# Side-chain changes in a minibinder against an archaeal CheW-like protein

A phenylalanine on a beta strand lay in the middle of our site, offering its aromatic ring to a binder. It belonged to a CheW-like domain-containing protein from Archaea, and its surroundings included a loop rich in hydrophobic residues, a few polar side chains and a glutamate.

Here is the target sequence, which may be a single domain of that protein: MNIEDVASESFLLIFEVSGRILGARASEVREVNKIESITRIPILKKPFIGFTNLHGDVVTLLDIGVMFFNKECKGSYIITVDHSNEHYGILIERVVDVIRPRADIFIRPEMSTVPEVENYTLAYISYKEKAVVPIISLENVIKAASSEVTQL

And here is the 94-residue minibinder we began with: SEEGYKELLKEGFRKYGPELLKPVVEEFPEEEREEAEEELKEALEEALKEVEKELEKEEIKNEEDVNKFLIKGLQKILRALVEKAKEIRRRRAQ

The predicted pose of the binder on its target:
Amino acid sequence: MNIEDVASESFLLIFEVSGRILGARASEVREVNKIESITRIPILKKPFIGFTNLHGDVVTLLDIGVMFFNKECKGSYIITVDHSNEHYGILIERVVDVIRPRADIFIRPEMSTVPEVENYTLAYISYKEKAVVPIISLENVIKAASSEVTQL
Amino acid sequence: SEEGYKELLKEGFRKYGPELLKPVVEEFPEEEREEAEEELKEALEEALKEVEKELEKEEIKNEEDVNKFLIKGLQKILRALVEKAKEIRRRRAQ
Repeated sequence: MNIEDVASESFLLIFEVSGRILGARASEVREVNKIESITRIPILKKPFIGFTNLHGDVVTLLDIGVMFFNKECKGSYIITVDHSNEHYGILIERVVDVIRPRADIFIRPEMSTVPEVENYTLAYISYKEKAVVPIISLENVIKAASSEVTQL
Repeated sequence: SEEGYKELLKEGFRKYGPELLKPVVEEFPEEEREEAEEELKEALEEALKEVEKELEKEEIKNEEDVNKFLIKGLQKILRALVEKAKEIRRRRAQ
């Protein structure tokens, strides 16, 4: 994927996980929900943490803060993503913003500002002229978490 | 060993399968929870038996296979409980 794929999105979701600011294409997101509880299953392999029942939907929960930053996400919101006929939820602390991409926000930094997610980053944006935010592929994150073969 | 992995999975389902009941029961009004939980426990037992039957047919060769089947099995158990809860609600709405 490249900058044009991200630039063609109607919206980008900007969110915080484990103290880091990341983004994703809104087209990958089914919804964002606050959840009241997690059924934690401690014997699941990282980054899987457990399950929740979201309005009659079974959602499998991931903590990508553990996956990428070795730091548990402490939030109660999830980004819901559909993958292989299952619902996955990526735990986040908060939604920072929902923005419409414009060509002038895309940048090519000399070094990744969040190197832990570099292999999943589709593009980098300048957010409010203050931060360089990686826009990551949620599909590829879930594939890697599931031990599925992904393009490296 | 494969037999060791399968026993670990059965233990996991038996220990954590019942943990999935609580969030499903809590969606019922408080006055309905005791009766709903009793029906959901029956559905849980049937789902556990079904997942264990599937497990006997699987090849579990390594820890990655254990992790994949554990997630798959717990997803199926929770789905069975959610579907039973929907059935209970439909009966009570009539």

Every structure and binding effect described here was computed rather than measured, so however believable they seem, they remain predictions.

The binder met the target with two helices. From helix 1, Tyr16 lay against the target's Ile41, Pro42 and Ile43, Leu20 touched Thr39, and Glu27 hydrogen-bonded to Asn53. From helix 3, Asn67, Leu70 and Ile71 met the target loop running from Ile43 to Phe48, while Leu74, Gln75 and Leu78 gathered around that central phenylalanine, Phe51. Further along, the binder's Arg79 formed a salt bridge with target Glu86, and its Val82 rested on target Gly56.

At each step, a script made a change to the best design so far, which I'll call the template.

1. We began with p.Asn67Tyr, and the result was a large predicted loss. The binder's asparagine, early in helix 3, had rested against target Lys45. With tyrosine there, the binder could not be placed reliably on the target, leaving no new contacts to examine. The ring may have been too bulky for this spot beside the loop.

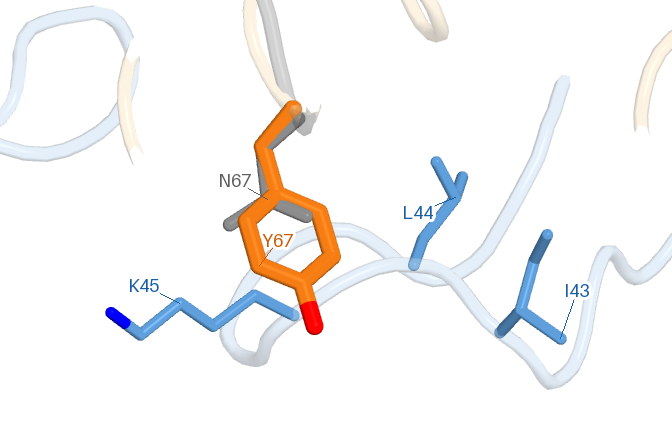
The p.Asn67Tyr change beside target Ile43, Leu44 and Lys45, with the old side chain gray, the new one orange and target residues blue, as in every close-up. In every panel, a dashed line is a polar contact in that particular model; the description keeps to bonds found in a majority of the models.

2. The change p.Gln75Tyr was predicted to weaken binding. Glutamine had touched target Phe51 and hydrogen-bonded to Thr60. Tyrosine kept Phe51 and reached Val58, but the hydrogen bond disappeared, as did the salt bridge from binder Arg79 to target Glu86. New contacts further along helix 3 apparently could not make up for those polar interactions.

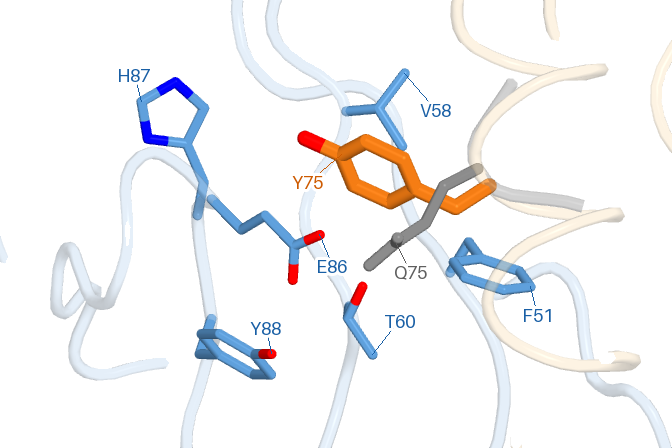
The p.Gln75Tyr change, with target Phe51, Val58, Thr60 and Glu86.

3. With p.Leu20Ser, in helix 1, predicted binding was much weaker. Leucine had leaned on target Thr39, which the small, polar serine hardly reached. The binder shifted, picking up contacts with target Glu148 and Val149 while its Asn67 left target Lys45. I would infer that leucine's nonpolar bulk had helped to seat the helix.

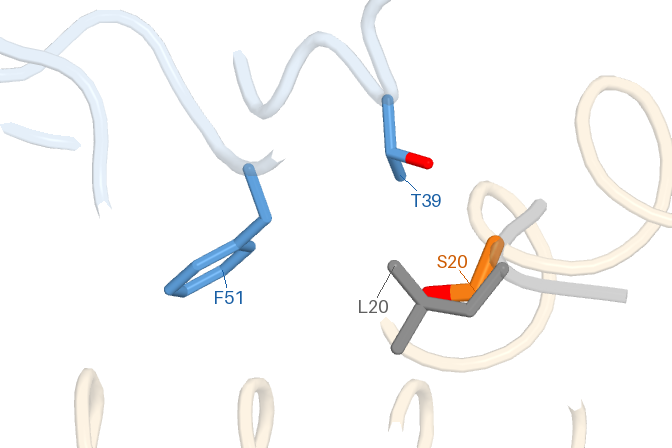
The p.Leu20Ser change near target Thr39 and Phe51.

4. For p.Val82Trp, the predicted effect was negative. Valine had fitted against target Gly56, whereas tryptophan lay across Thr52, Asn53 and Val58. The binder moved, and over in helix 1 its Tyr16 lost target Ile41 and Pro42. Making room for a large ring in one place seems to have disturbed the packing in another.

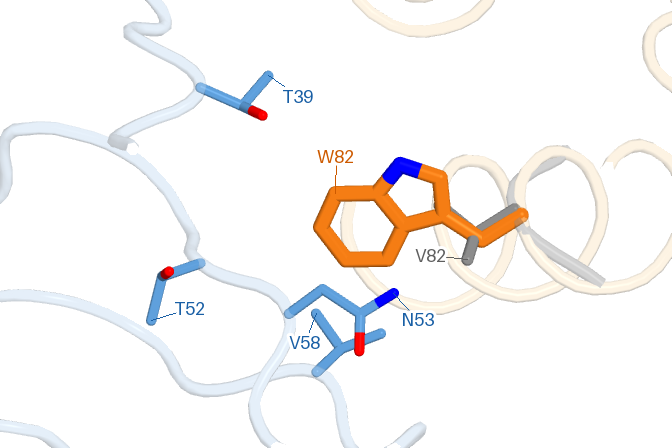
The p.Val82Trp change with target Thr52, Asn53 and Val58, the old binder superimposed on the new pose.

5. Next came p.Leu74Glu, a large predicted loss. Leucine had reached from helix 3 to the target's Ile41 and Phe51, and the variant gave no trustworthy arrangement of the complex. Burying a carboxylate between hydrophobic side chains strips away its water and offers nothing in return, which was the likely trouble here.

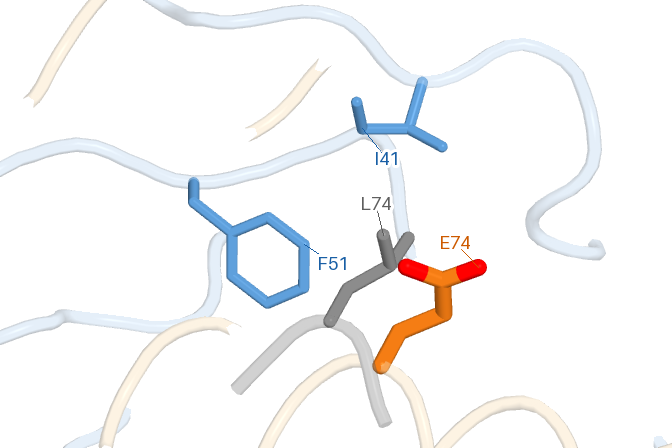
Target Ile41 and Phe51 beside the p.Leu74Glu change.

6. The change p.Gln75Trp was predicted to weaken binding greatly. Where glutamine had contacted target Phe51 and Thr60, tryptophan left the binder's placement uncertain. Taken with the tyrosine in step 2, this suggested that a broad, rigid ring was a poor substitute for a flexible chain with a polar tip.

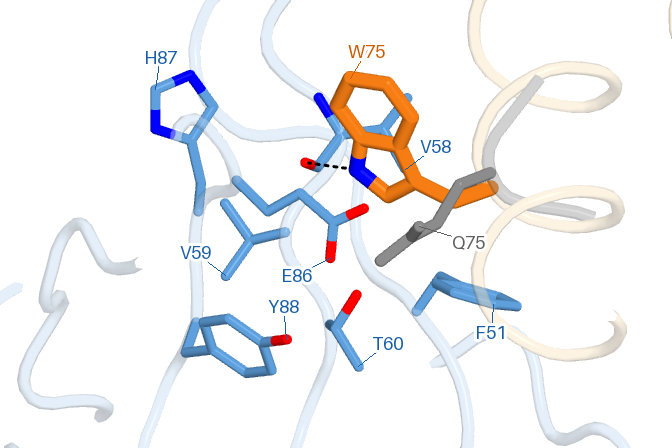
The p.Gln75Trp change among target Phe51, Val58, Thr60, Glu86 and Tyr88.

7. Predicted binding was weaker with p.Ile71Thr. This helix 3 isoleucine had nestled against target Leu44 and Phe48, while threonine only grazed Leu44 and Phe51. Both side chains branch at the beta carbon, but threonine is shorter and carries a hydroxyl, so it probably covered too little of the hydrophobic patch.

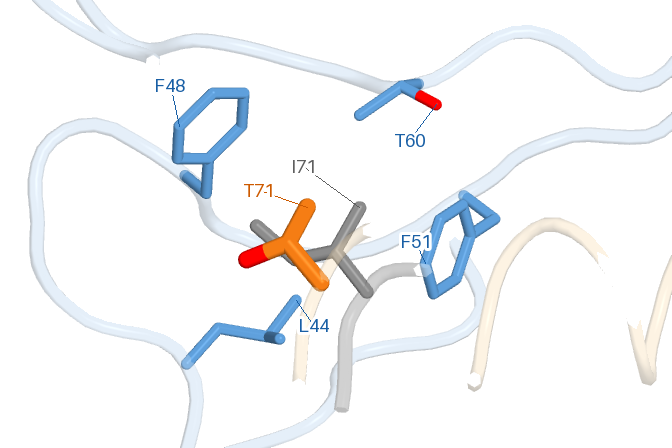
The p.Ile71Thr change, with target Leu44, Phe48 and Phe51.

8. The predicted effect of p.Asn67Glu was strongly negative. Glutamate kept the asparagine's contact with target Lys45, added one with Leu44 and even hydrogen-bonded to the Lys45 backbone. The contacts therefore did not explain the result. Notice that placing an acid beside a lysine did not produce a salt bridge.

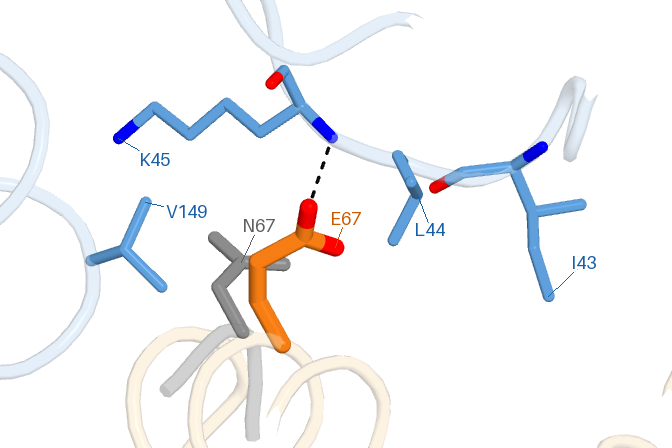
The p.Asn67Glu change near target Ile43, Leu44, Lys45 and Val149.

9. In helix 1, p.Glu27Tyr brought a predicted loss. Glutamate had accepted a hydrogen bond from target Asn53, and tyrosine merely brushed Asn53, His55 and Gly56. Although binder Lys86 gained a hydrogen bond to the backbone of target Gly56, trading a directed polar contact for a loosely held ring appeared to cost more.

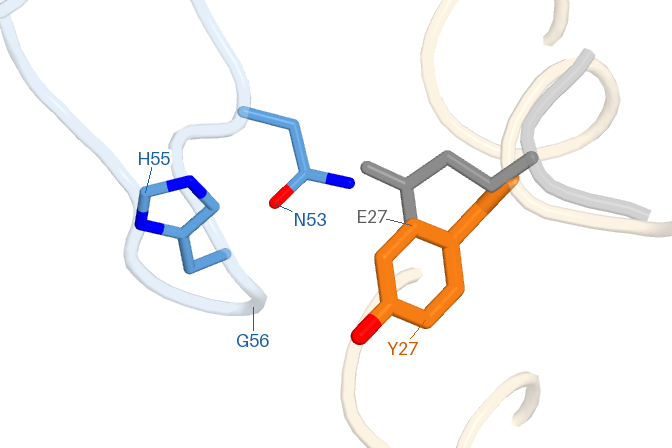
Target Asn53, His55 and Gly56 around the p.Glu27Tyr change.

10. With p.Ile71Tyr, predicted binding was essentially unchanged. Tyrosine gave up target Leu44 but kept Phe48, reached Phe51, Val149 and Thr150, and hydrogen-bonded to Thr60 and Glu86. Meanwhile, the binder's Gln75 lost its bond to Thr60, its Arg79 lost the bridge to Glu86, and its Asn67 left Lys45. The tyrosine seems to have taken over its neighbours' partners with little net benefit, and the template kept isoleucine.

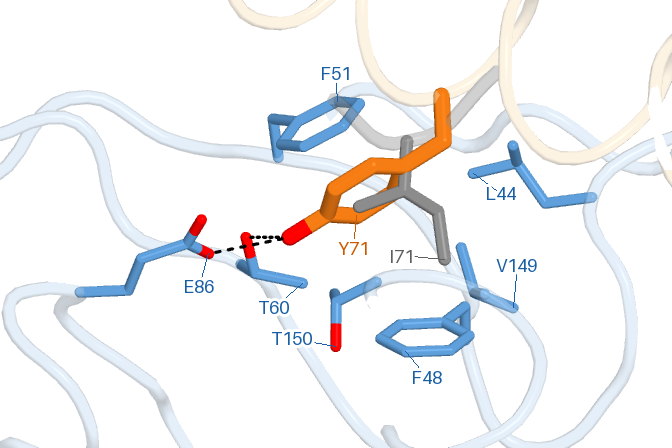
The p.Ile71Tyr change, with target Leu44, Phe48, Phe51, Thr60 and Glu86.

11. The change p.Tyr16Val was predicted to weaken binding. Tyrosine had spanned target Ile41, Pro42 and Ile43, and valine held the isoleucines but missed the proline. The binder's Leu20 also lost target Thr39, and its Leu74 lost Ile41. Aromatic rings often stack well on proline, and a small hydrophobic group was probably only a partial replacement.

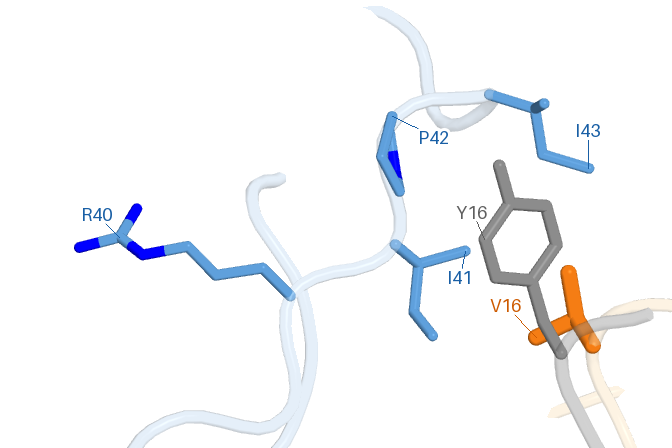
The p.Tyr16Val change beside target Arg40, Ile41, Pro42 and Ile43.

12. At the same position, p.Tyr16Arg gave a large predicted loss. No dependable binding geometry emerged, so I can only suggest that a flexible, charged side chain was a poor match for the nonpolar stretch that tyrosine had covered. The template was still the starting design.

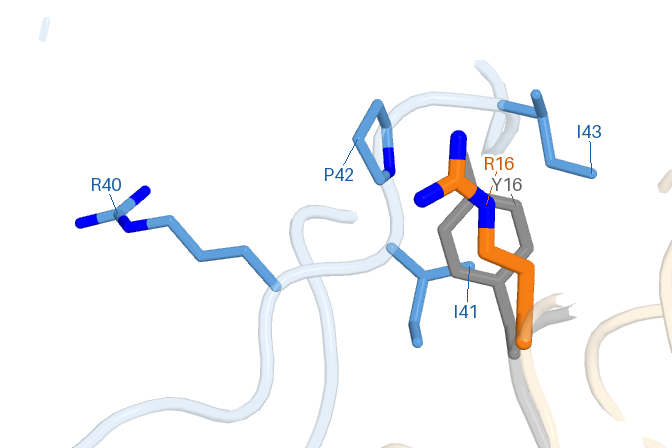
The p.Tyr16Arg variant overlaid on the earlier design's pose, with target Arg40, Ile41, Pro42 and Ile43.

13. For p.Val82His, the predicted effect was negative. Histidine touched target Asn53 in place of valine's contact with Gly56. Both rings tried here had left that glycine, which has no side chain and lets a partner come close to the backbone. A compact valine may simply have fitted there more neatly.

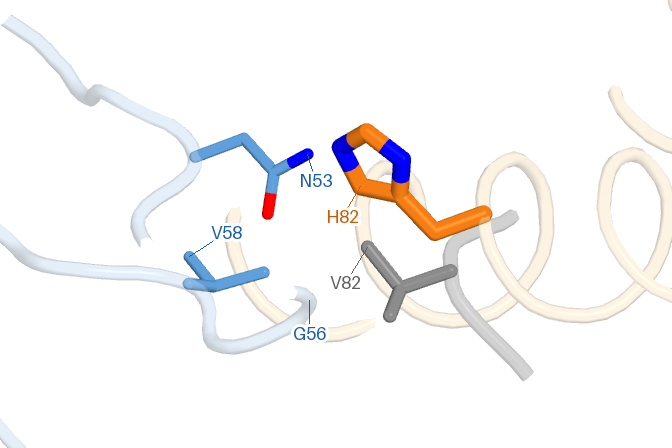
The p.Val82His change, with target Asn53, Gly56 and Val58.

14. In helix 3, p.Leu78Phe brought a predicted gain. Phenylalanine kept leucine's contacts with target Phe51 and Val58 and extended to Thr52. Nearby, binder Val82 reached target Asn53 and binder Lys86 hydrogen-bonded to the Gly56 backbone, though binder Leu74 lost target Ile41. The flat ring plausibly covered the strand surface more fully, and this design became the template.

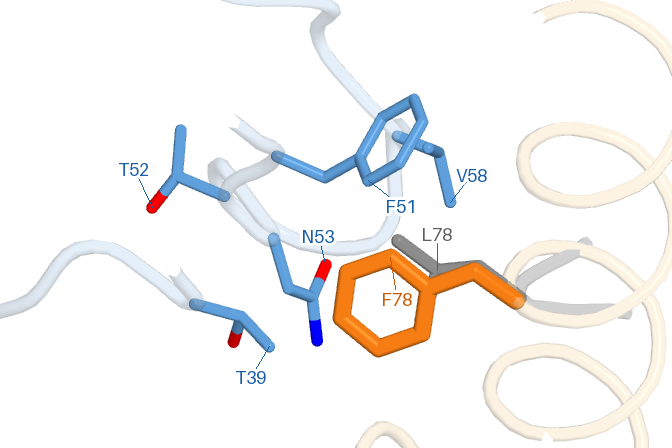
The p.Leu78Phe change facing target Phe51, Thr52, Asn53 and Val58.

15. The change p.Tyr16Arg came up again, now alongside Phe78, and predicted binding was much weaker. This time there were contacts to inspect. Arginine retained target Ile43 but lost Ile41 and Pro42, and binder Phe78 slipped off target Thr52. That supported the idea that this loop suited a broad, largely nonpolar face, and the template kept its tyrosine.

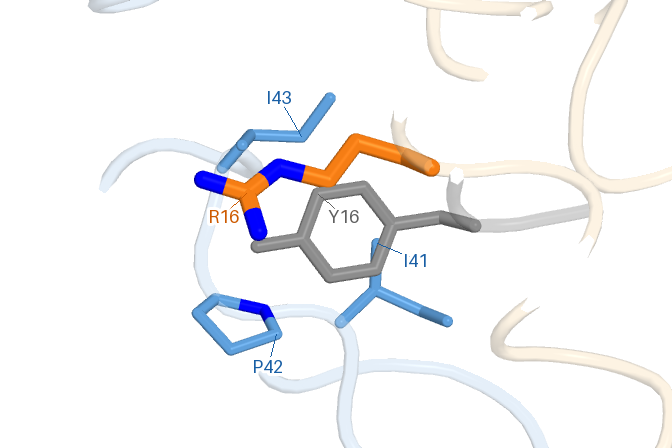
Target Ile41, Pro42 and Ile43 beside the p.Tyr16Arg change.

16. Next, p.Leu70Val produced a large predicted loss. Leucine had reached from helix 3 to target Ile43 and Leu44, whereas valine scarcely met Ile43. The binder's Tyr16 also lost target Ile41, and its Phe78 lost Thr52. Valine is hydrophobic too, but it is shorter and less comfortable in a helix, and either could have mattered. Leucine stayed.

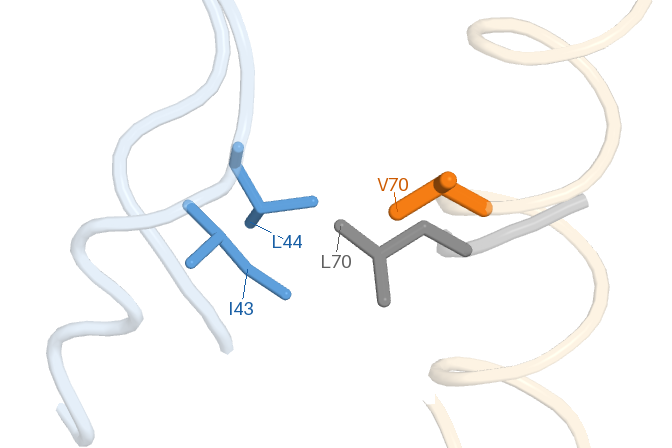
The p.Leu70Val change next to target Ile43 and Leu44.

17. The change p.Gly12Ala was predicted to strengthen binding. Glycine and alanine each made only glancing contact with target Ile43, so the interface offered no clear explanation. Alanine favors helical structure much more than glycine does, and it may have steadied helix 1 a turn away from the binder's Tyr16. It joined Phe78 in the template.

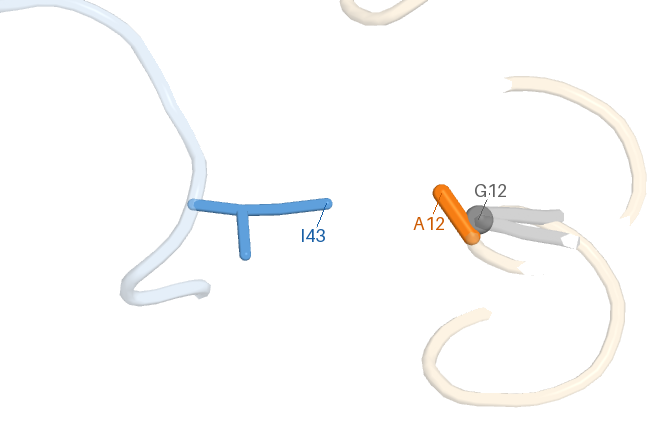
The p.Gly12Ala change near target Ile43.

18. With p.Gln75Arg, predicted binding was stronger. In this template, glutamine had touched target Phe51 and Glu86 and hydrogen-bonded to Thr60. Arginine preserved all of that and added a salt bridge to Glu86. Unlike the rings tried earlier, its flexible chain could apparently lie along Phe51 while delivering a positive charge to the acid. The change was kept.

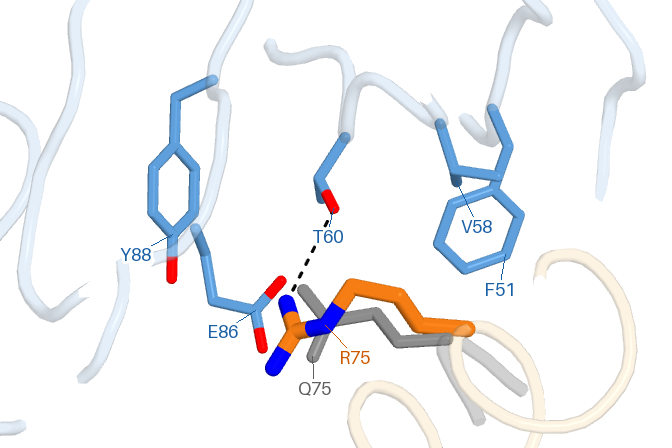
The p.Gln75Arg change, with target Phe51, Val58, Thr60, Glu86 and Tyr88.

The best design overall thus carried p.Gly12Ala/p.Gln75Arg/p.Leu78Phe. Its predicted binding was much stronger than that of the starting design, and its interface was modelled with confidence.

Here is its sequence: SEEGYKELLKEAFRKYGPELLKPVVEEFPEEEREEAEEELKEALEEALKEVEKELEKEEIKNEEDVNKFLIKGLRKIFRALVEKAKEIRRRRAQ

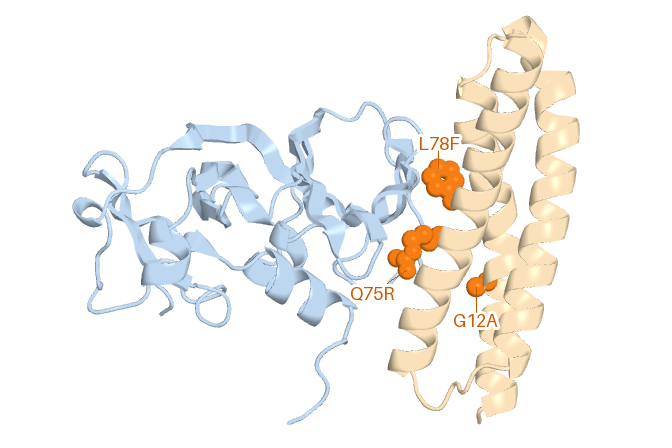
The whole final complex, with the target pale blue, the binder pale orange and the side chains of p.Gly12Ala/p.Gln75Arg/p.Leu78Phe as orange spheres.

So what did this target want from a binder? Along its hydrophobic loop, the predictions favored an aromatic ring at binder position 16, leucine's reach at 70, and a substantial side chain at 71, where isoleucine and tyrosine did about equally well. Over target Phe51 they favored leucine at 74 and phenylalanine at 78. Beside that nonpolar core, they favored a flexible, positive side chain at 75, engaging target Thr60 and sharing Glu86 with the binder's Arg79. Around the edges, they preferred alanine at 12, leucine at 20, a hydrogen-bonding glutamate at 27, asparagine at 67 and a compact valine at 82.

The predictions argued against charged side chains at binder positions 16 and 74, shorter ones at 16, 20, 70 and 71, rings at 27, 67, 75 and 82, and an acid at 67. Extra contacts alone did not ensure a predicted gain. The favored interface changes kept the partners a side chain already had and added another that suited its chemistry.